Editing a minibinder against a Bacillota DUF1871 protein

The surface this binder covers is made of two loops and the helices beside them, on a DUF1871 domain-containing protein from Bacillota. One loop is largely hydrophobic, and acidic side chains lie nearby. The binder, a 92-residue helical miniprotein, meets this surface with its first and third helices.

Target sequence: MSSYKIVKKIINEWDPVGLFPMAPIDEYELEICRIADYIDSTKIVQVDDLSERIESVFTKTFGDDSFVKNIEDCKTVAKKIIDEIA

Starting binder sequence: SRSIDPLLLHVKLVKVVKAGGGYEELDKVFKDFMKELKGEPFTKEEFLDLAYYIKHMIPHLSEEKADIILNLVAKYFGVSKEDVIKIIEAIQ

This is the structural model for those sequences.
Amino acid sequence: MSSYKIVKKIINEWDPVGLFPMAPIDEYELEICRIADYIDSTKIVQVDDLSERIESVFTKTFGDDSFVKNIEDCKTVAKKIIDEIA
Amino acid sequence: SRSIDPLLLHVKLVKVVKAGGGYEELDKVFKDFMKELKGEPFTKEEFLDLAYYIKHMIPHLSEEKADIILNLVAKYFGVSKEDVIKIIEAIQ
């Protein structure tokens, strides 16, 4: 699945919770799948919408204590994902 | 929900280790986590998930810090340190 592979690469490089290398490579698997599913189920993926989805998914899993909200970081990640999928 | 998830304990342990924390900081992480459990026991599956996470930390830990973490798992979950090590070694 091409969107899954792109999302996995970019999210693991980003490592927003700072877990690597002390975590298994599939640590962000749930978040990656949710983001890829969102992309695959959305006709037109806009950067702002994907950015908010990324922020929401990570906040939901890790909470505000472990995932520091930064929408500009999420926008940068969203742009990378969209550019690679295109 | 997240208060009983072994993932949450793992995240906090990693952050303390990366911050250079020692026994007191690591002990507090376990203590606070056990308070959030509110007496609900870990299932076998949840304990195996925790062991899997710790297995991935160990290669990146000093011997001292690995020993502290293993002793704290034994202390707070009521298992022997030897059994924790056996479980970690058995995990694929």

The target's hydrophobic loop runs from V17 to P24, with E27, L30 and E31 on one neighbouring helix, K60 to F62 on another, and D65 and S66 in the second loop. All structures and outcomes here are computed, not measured. Below, target residues are always labelled as such, and the rest are the binder's. The starting sequence is our first lead.

1. Under H10->N + Y52->W, interaction with the target is predicted to be strongly disfavoured. In helix 1, H10 hydrogen-bonds to the backbone of target M22 and rests against target A23, whereas asparagine only grazes that alanine. In helix 3, tryptophan covers target P24 much as tyrosine does. Losing the ring at position 10 is the more visible damage, but the edits are not separated.

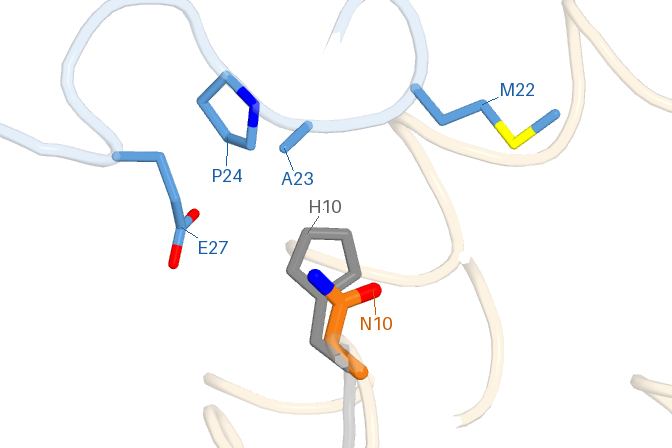
H10->N beside target M22, A23, P24 and E27, with the old side chain in gray, the new one in orange and target residues in blue. Throughout, dashed lines are the polar contacts of just the one model drawn; only those that persist from model to model count as bonds in the text.

2. Against the current lead, L7->V + K18->I is predicted to underperform. Shortening L7 leaves only a glancing contact with target F62. Isoleucine, with no polar group on its side chain, gives up the hydrogen bonds from K18 to the backbone of target G18 and F20. Both helix 1 edits shorten the binder's reach, and either could be costly.

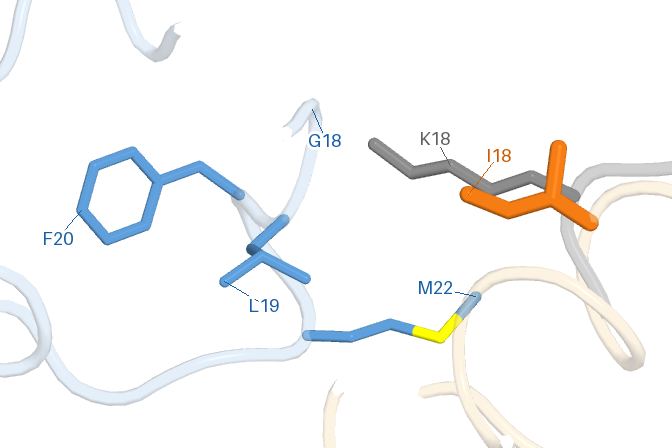
K18->I with target G18, L19, F20 and M22.

3. The I4->Q + V11->T mutant is expected to bind more avidly than the current lead. I4 has no steady contact, while glutamine brushes target L30 and T61. Threonine keeps the packing of V11 on target L19 but lets go of target V17 and F62. Elsewhere, L7 gains target E27 and K12 forms a salt bridge with target D65. Helix 1 may be settling differently, though neither edit can be credited alone. Both are carried forward.

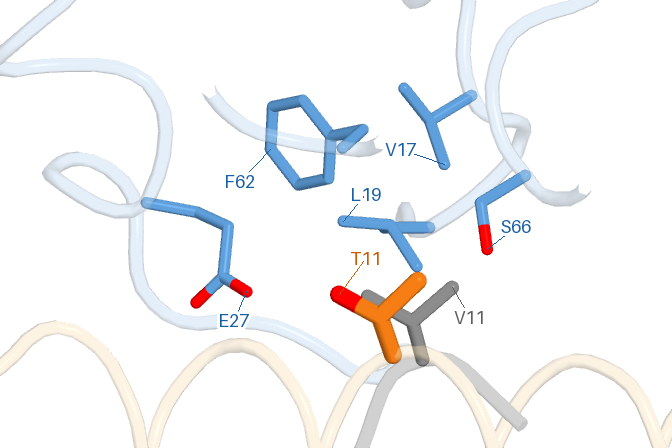
V11->T with target V17, L19, E27, F62 and S66.

4. With K18->V, the modelled interaction is strongly disfavoured. Valine only skims target M22, and the hydrogen bonds to target G18 and F20 disappear. H10 also loses its bond to target M22, and H56 comes off target A23. This single edit suggests that the lysine, long and tipped with a donor suited to backbone carbonyls, holds the loop in register for its neighbours.

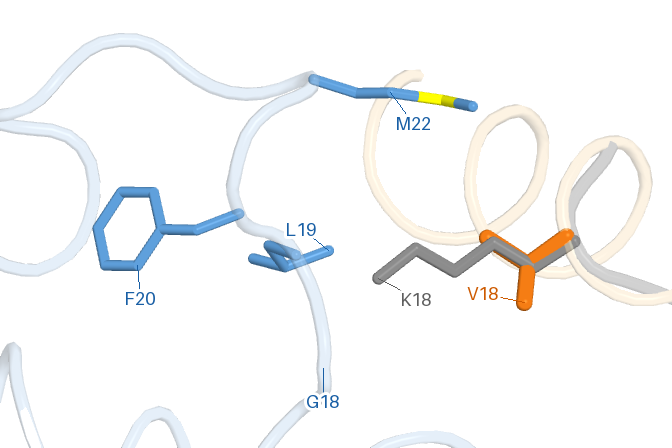
K18->V with target G18, L19, F20 and M22.

5. K18->E + H60->V falls far short of the current lead in the prediction. The complex has no reliable placement, so only the old contacts can guide us. Glutamate cannot donate hydrogen bonds as K18 does. Valine replaces a helix 3 histidine that bonds to the backbone of target P21 and lies against target P21 and M22. Plausibly, two holds on the same loop go at once.

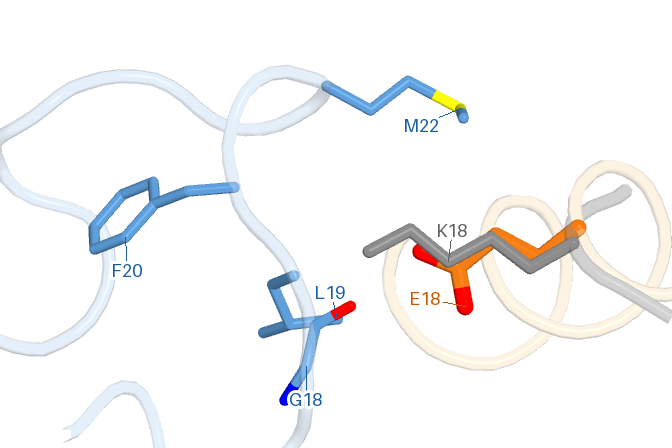
K18->E with target G18, L19, F20 and M22.

6. The H10->Y + K18->Y mutant is predicted to bind far less avidly than the current lead. Again the binding geometry is uncertain. In the lead, H10 hydrogen-bonds to target M22 and E27, and K18 to target G18 and F20. A rigid tyrosine is probably a poor stand-in for lysine, and since changing K18 alone can be so costly, we learn little about tyrosine at position 10.

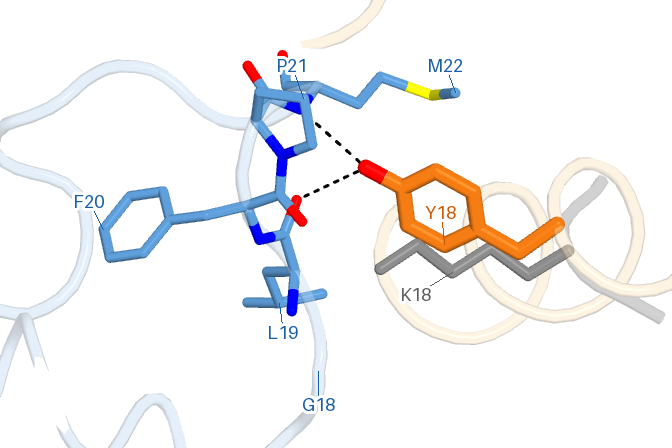
K18->Y with target G18, L19, F20, P21 and M22.

7. Under H56->F, the predicted interaction is essentially unaffected. Phenylalanine lies against target A23 and P24 just as histidine does. This helix 3 position seems to contribute a flat surface, with no evident need for the histidine nitrogens. The lead keeps H56.

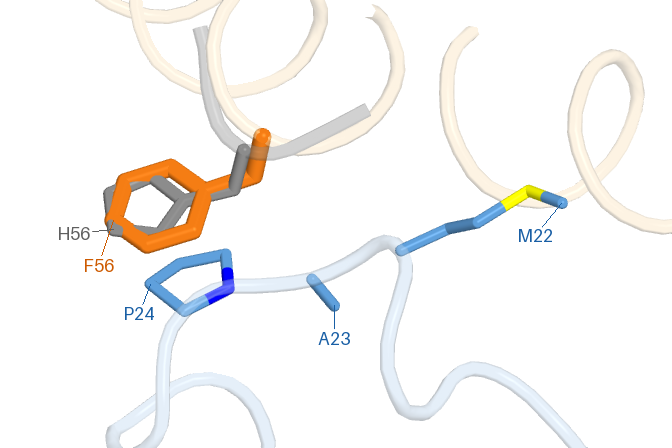
H56->F with target M22, A23 and P24.

8. Q4->R roughly matches the current lead in computed binding. Where glutamine only brushes the target, arginine hydrogen-bonds to the backbone of target T61. R2 also pairs with target D26 and L8 reaches target F62, while L7 leaves target E27. The extra contacts at this edge bring no clear net benefit, and Q4 stays.

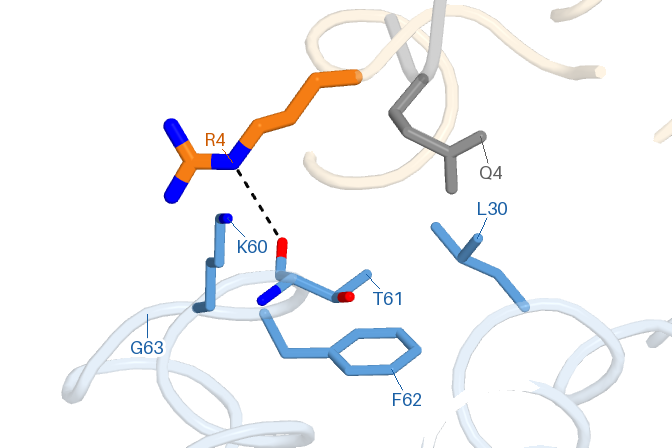
Q4->R with target L30, K60, T61, F62 and G63.

9. The T11->N + H56->K mutant is expected to bind much less avidly than the current lead, and it cannot be placed with confidence. Asparagine lacks the methyl group that threonine can offer target L19, and lysine puts a flexible, charged chain where a ring covers target A23 and P24. Both make a nonpolar contact more polar, which may explain the loss.

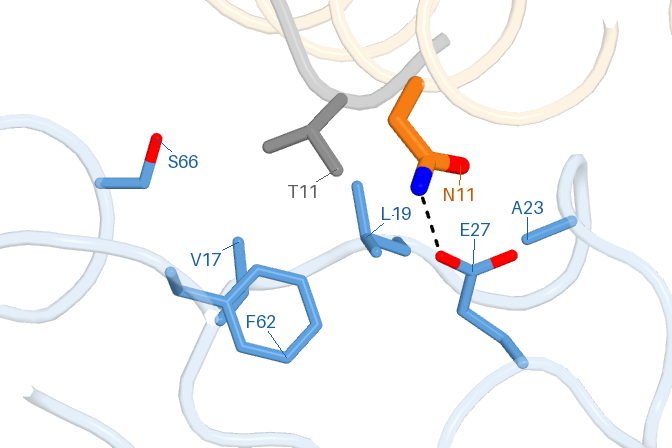
T11->N with target V17, L19, A23, E27, F62 and S66.

10. Under H10->F, interaction with the target is predicted to be favoured. The hydrogen bonds to target M22 and E27 go, and the phenyl ring packs against both target M22 and A23. Meanwhile Y53 hydrogen-bonds to target E27 and R2 forms salt bridges with target E27 and E31, although H56 loses target A23. My reading is that a nonpolar ring suits the methionine and alanine, while other residues look after the glutamate. F10 joins the lead.

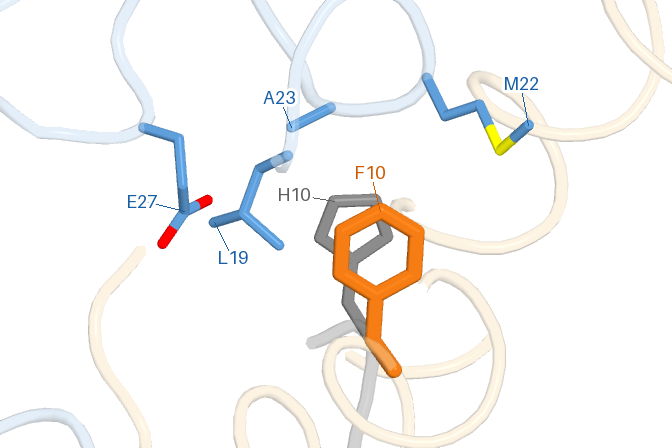
H10->F with target L19, M22, A23 and E27.

11. E25->D + E63->K comes out about level with the current lead in the prediction. These positions, in helices 2 and 4, have no steady contact with the target before or after. Even a charge reversal makes no clear difference here, and the pair is not kept.

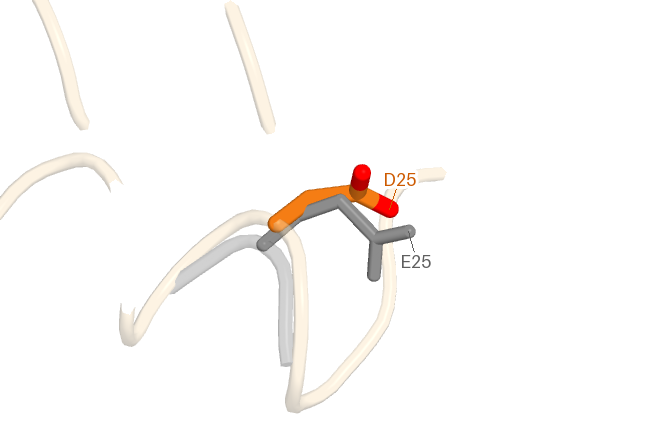
E25->D, with no target residue close enough to be drawn.

12. The F10->L + K18->D mutant is predicted to bind far less avidly than the current lead. Leucine only grazes target A23, where the ring covers it and target M22. Aspartate is short and cannot replace the lysine's backbone hydrogen bonds. K15 also loses its bond to target V17, and K12 its salt bridge with target D65. Helix 1 appears to loosen broadly, though we cannot divide the cost between the edits.

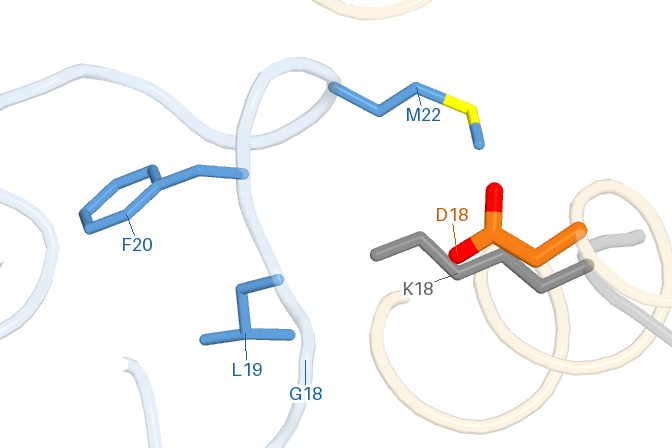
K18->D with target G18, L19, F20 and M22.

13. With K12->R + Y52->F, the modelled interaction is disfavoured. Arginine keeps the salt bridge to target D65, and phenylalanine still covers target P24. The visible change is at R2, which leaves target L30 and E31 and pairs with target D26. That shift may matter, but the contacts at the edited positions do not explain the result.

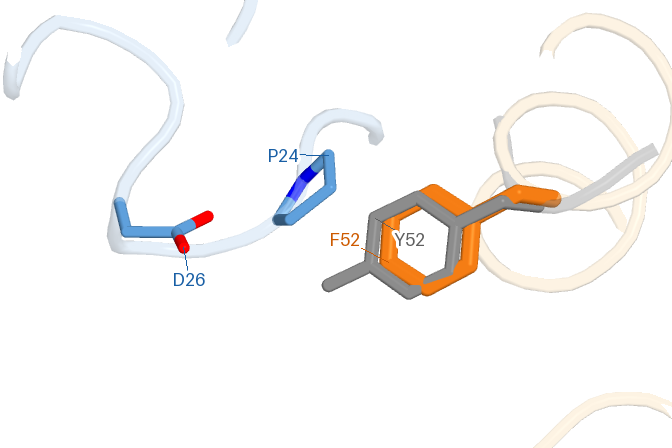
Y52->F with target P24 and D26.

14. Against the current lead, Y52->G + M57->Y is predicted to underperform by a wide margin, with no dependable binding geometry. Glycine removes the ring over target P24 and tends to destabilise a helix. Tyrosine puts a bulky ring where the pliable M57 meets target M22. Either could upset the fit of helix 3.

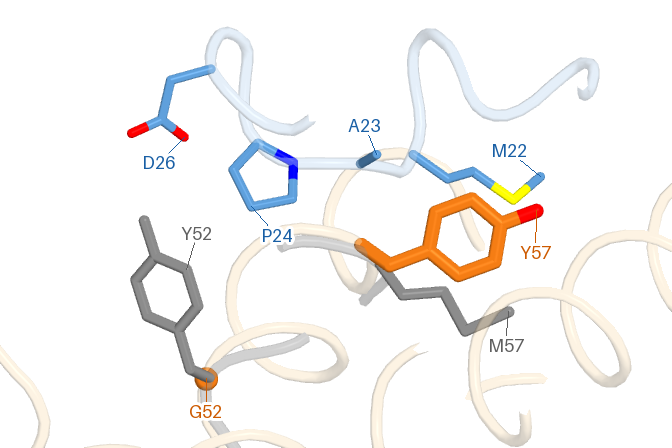
M57->Y and Y52->G, laid onto the earlier design's pose, with target M22, A23, P24 and D26.

15. The V14->F + H56->Y mutant is expected to bind much less avidly than the current lead, and its position on the target is unresolved. In the lead, V14 touches target M22 and H56 touches target P24. Since position 56 accepts phenylalanine in design 7, I suspect crowding at position 14, but the tyrosine hydroxyl could also be responsible.

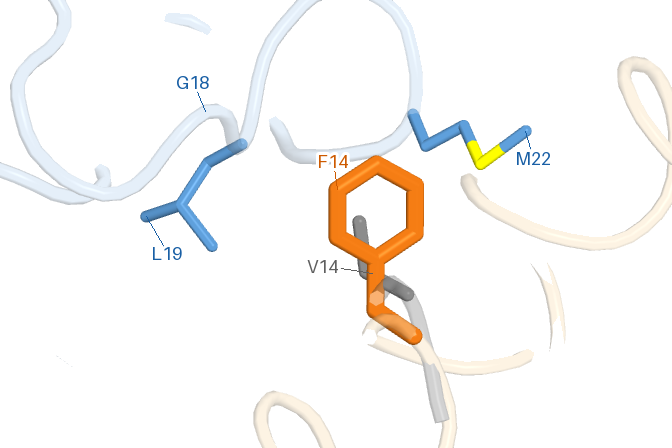
V14->F with target G18, L19 and M22.

16. Under K15->R, interaction with the target is predicted to be disfavoured. Lysine hydrogen-bonds to the backbone of target V17 and S66, linking the two loops. Arginine keeps target S66 but exchanges target V17 for D65, so its bonds go to one loop only. R2 also loses target L30 and E31. The charge is unchanged, so the size and geometry of the tip probably matter.

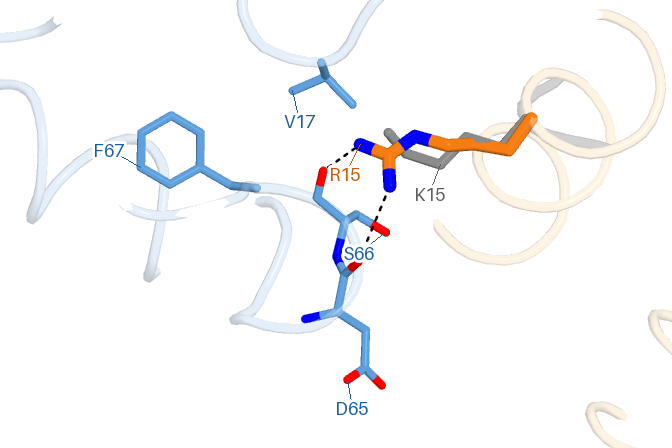
K15->R with target V17, D65, S66 and F67.

17. D5->K + E25->D is predicted to outperform the current lead. Neither position makes steady contact before or after, so direct contacts do not account for the gain. Lysine near the start of helix 1 could improve long-range attraction to the target's acidic surface. E25->D also appears in the neutral design 11, which hints at D5->K without isolating it. Both edits are kept.

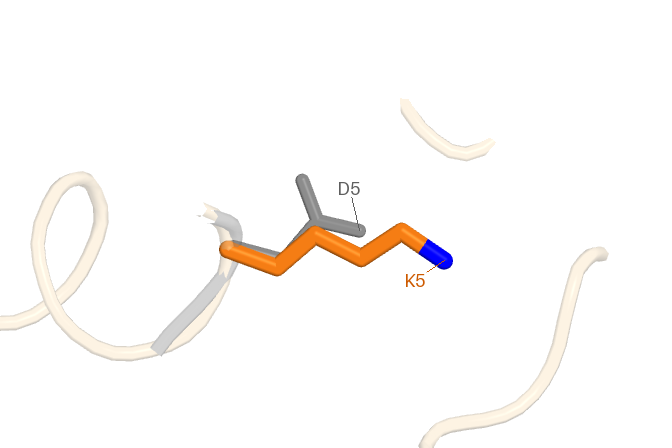
D5->K, with no target residue close enough to be drawn.

Design 17 is the best overall. It carries I4->Q + D5->K + H10->F + V11->T + E25->D, has a confidently modelled interface, and is predicted to bind far better than the starting design.

Final binder sequence: SRSQKPLLLFTKLVKVVKAGGGYEDLDKVFKDFMKELKGEPFTKEEFLDLAYYIKHMIPHLSEEKADIILNLVAKYFGVSKEDVIKIIEAIQ

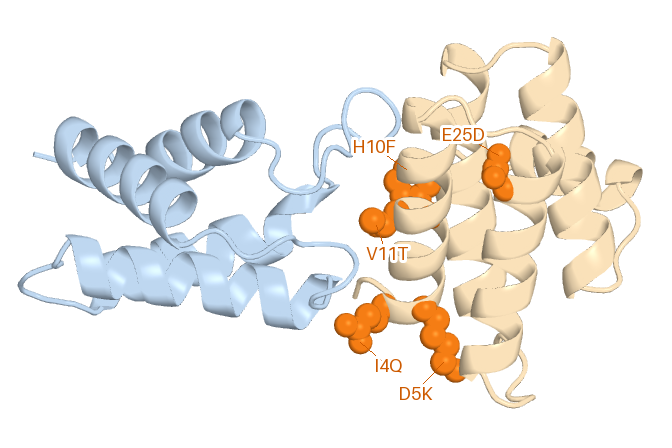
The whole final complex, with the target in pale blue, the binder in pale orange and side chains that differ from the start as orange spheres.

For this target, the predictions favour a binder that surrounds the hydrophobic loop with nonpolar side chains while hydrogen-bonding to its backbone. Target M22 is the centre, met by F10, V14, V17, M57 and H60. At position 10, phenylalanine is preferred to histidine. The best-supported polar contacts are K18, to the backbone of target G18 and F20, and K15, to that of target V17 and S66. H60 adds a bond to target P21, though it is never edited alone.

Around this centre, the favoured design has rings at 52, 53 and 56 over target P24, with histidine or phenylalanine serving at 56. A small, branched T11 meets target L19, and L7 and L8 cover target F62. At the edge, Q4 reaches the backbone of target K60 and T61, where arginine is also tolerated, while R2 pairs with target E27 and E31 and Y53 bonds to target E27.

The predictions argue most clearly against replacing K18, and against even the conservative K15->R. On the weaker evidence of paired edits, they also discourage shrinking positions 7, 10, 52 or 60, putting bulky rings at 14 or 57, and introducing asparagine at 11 or lysine at 56.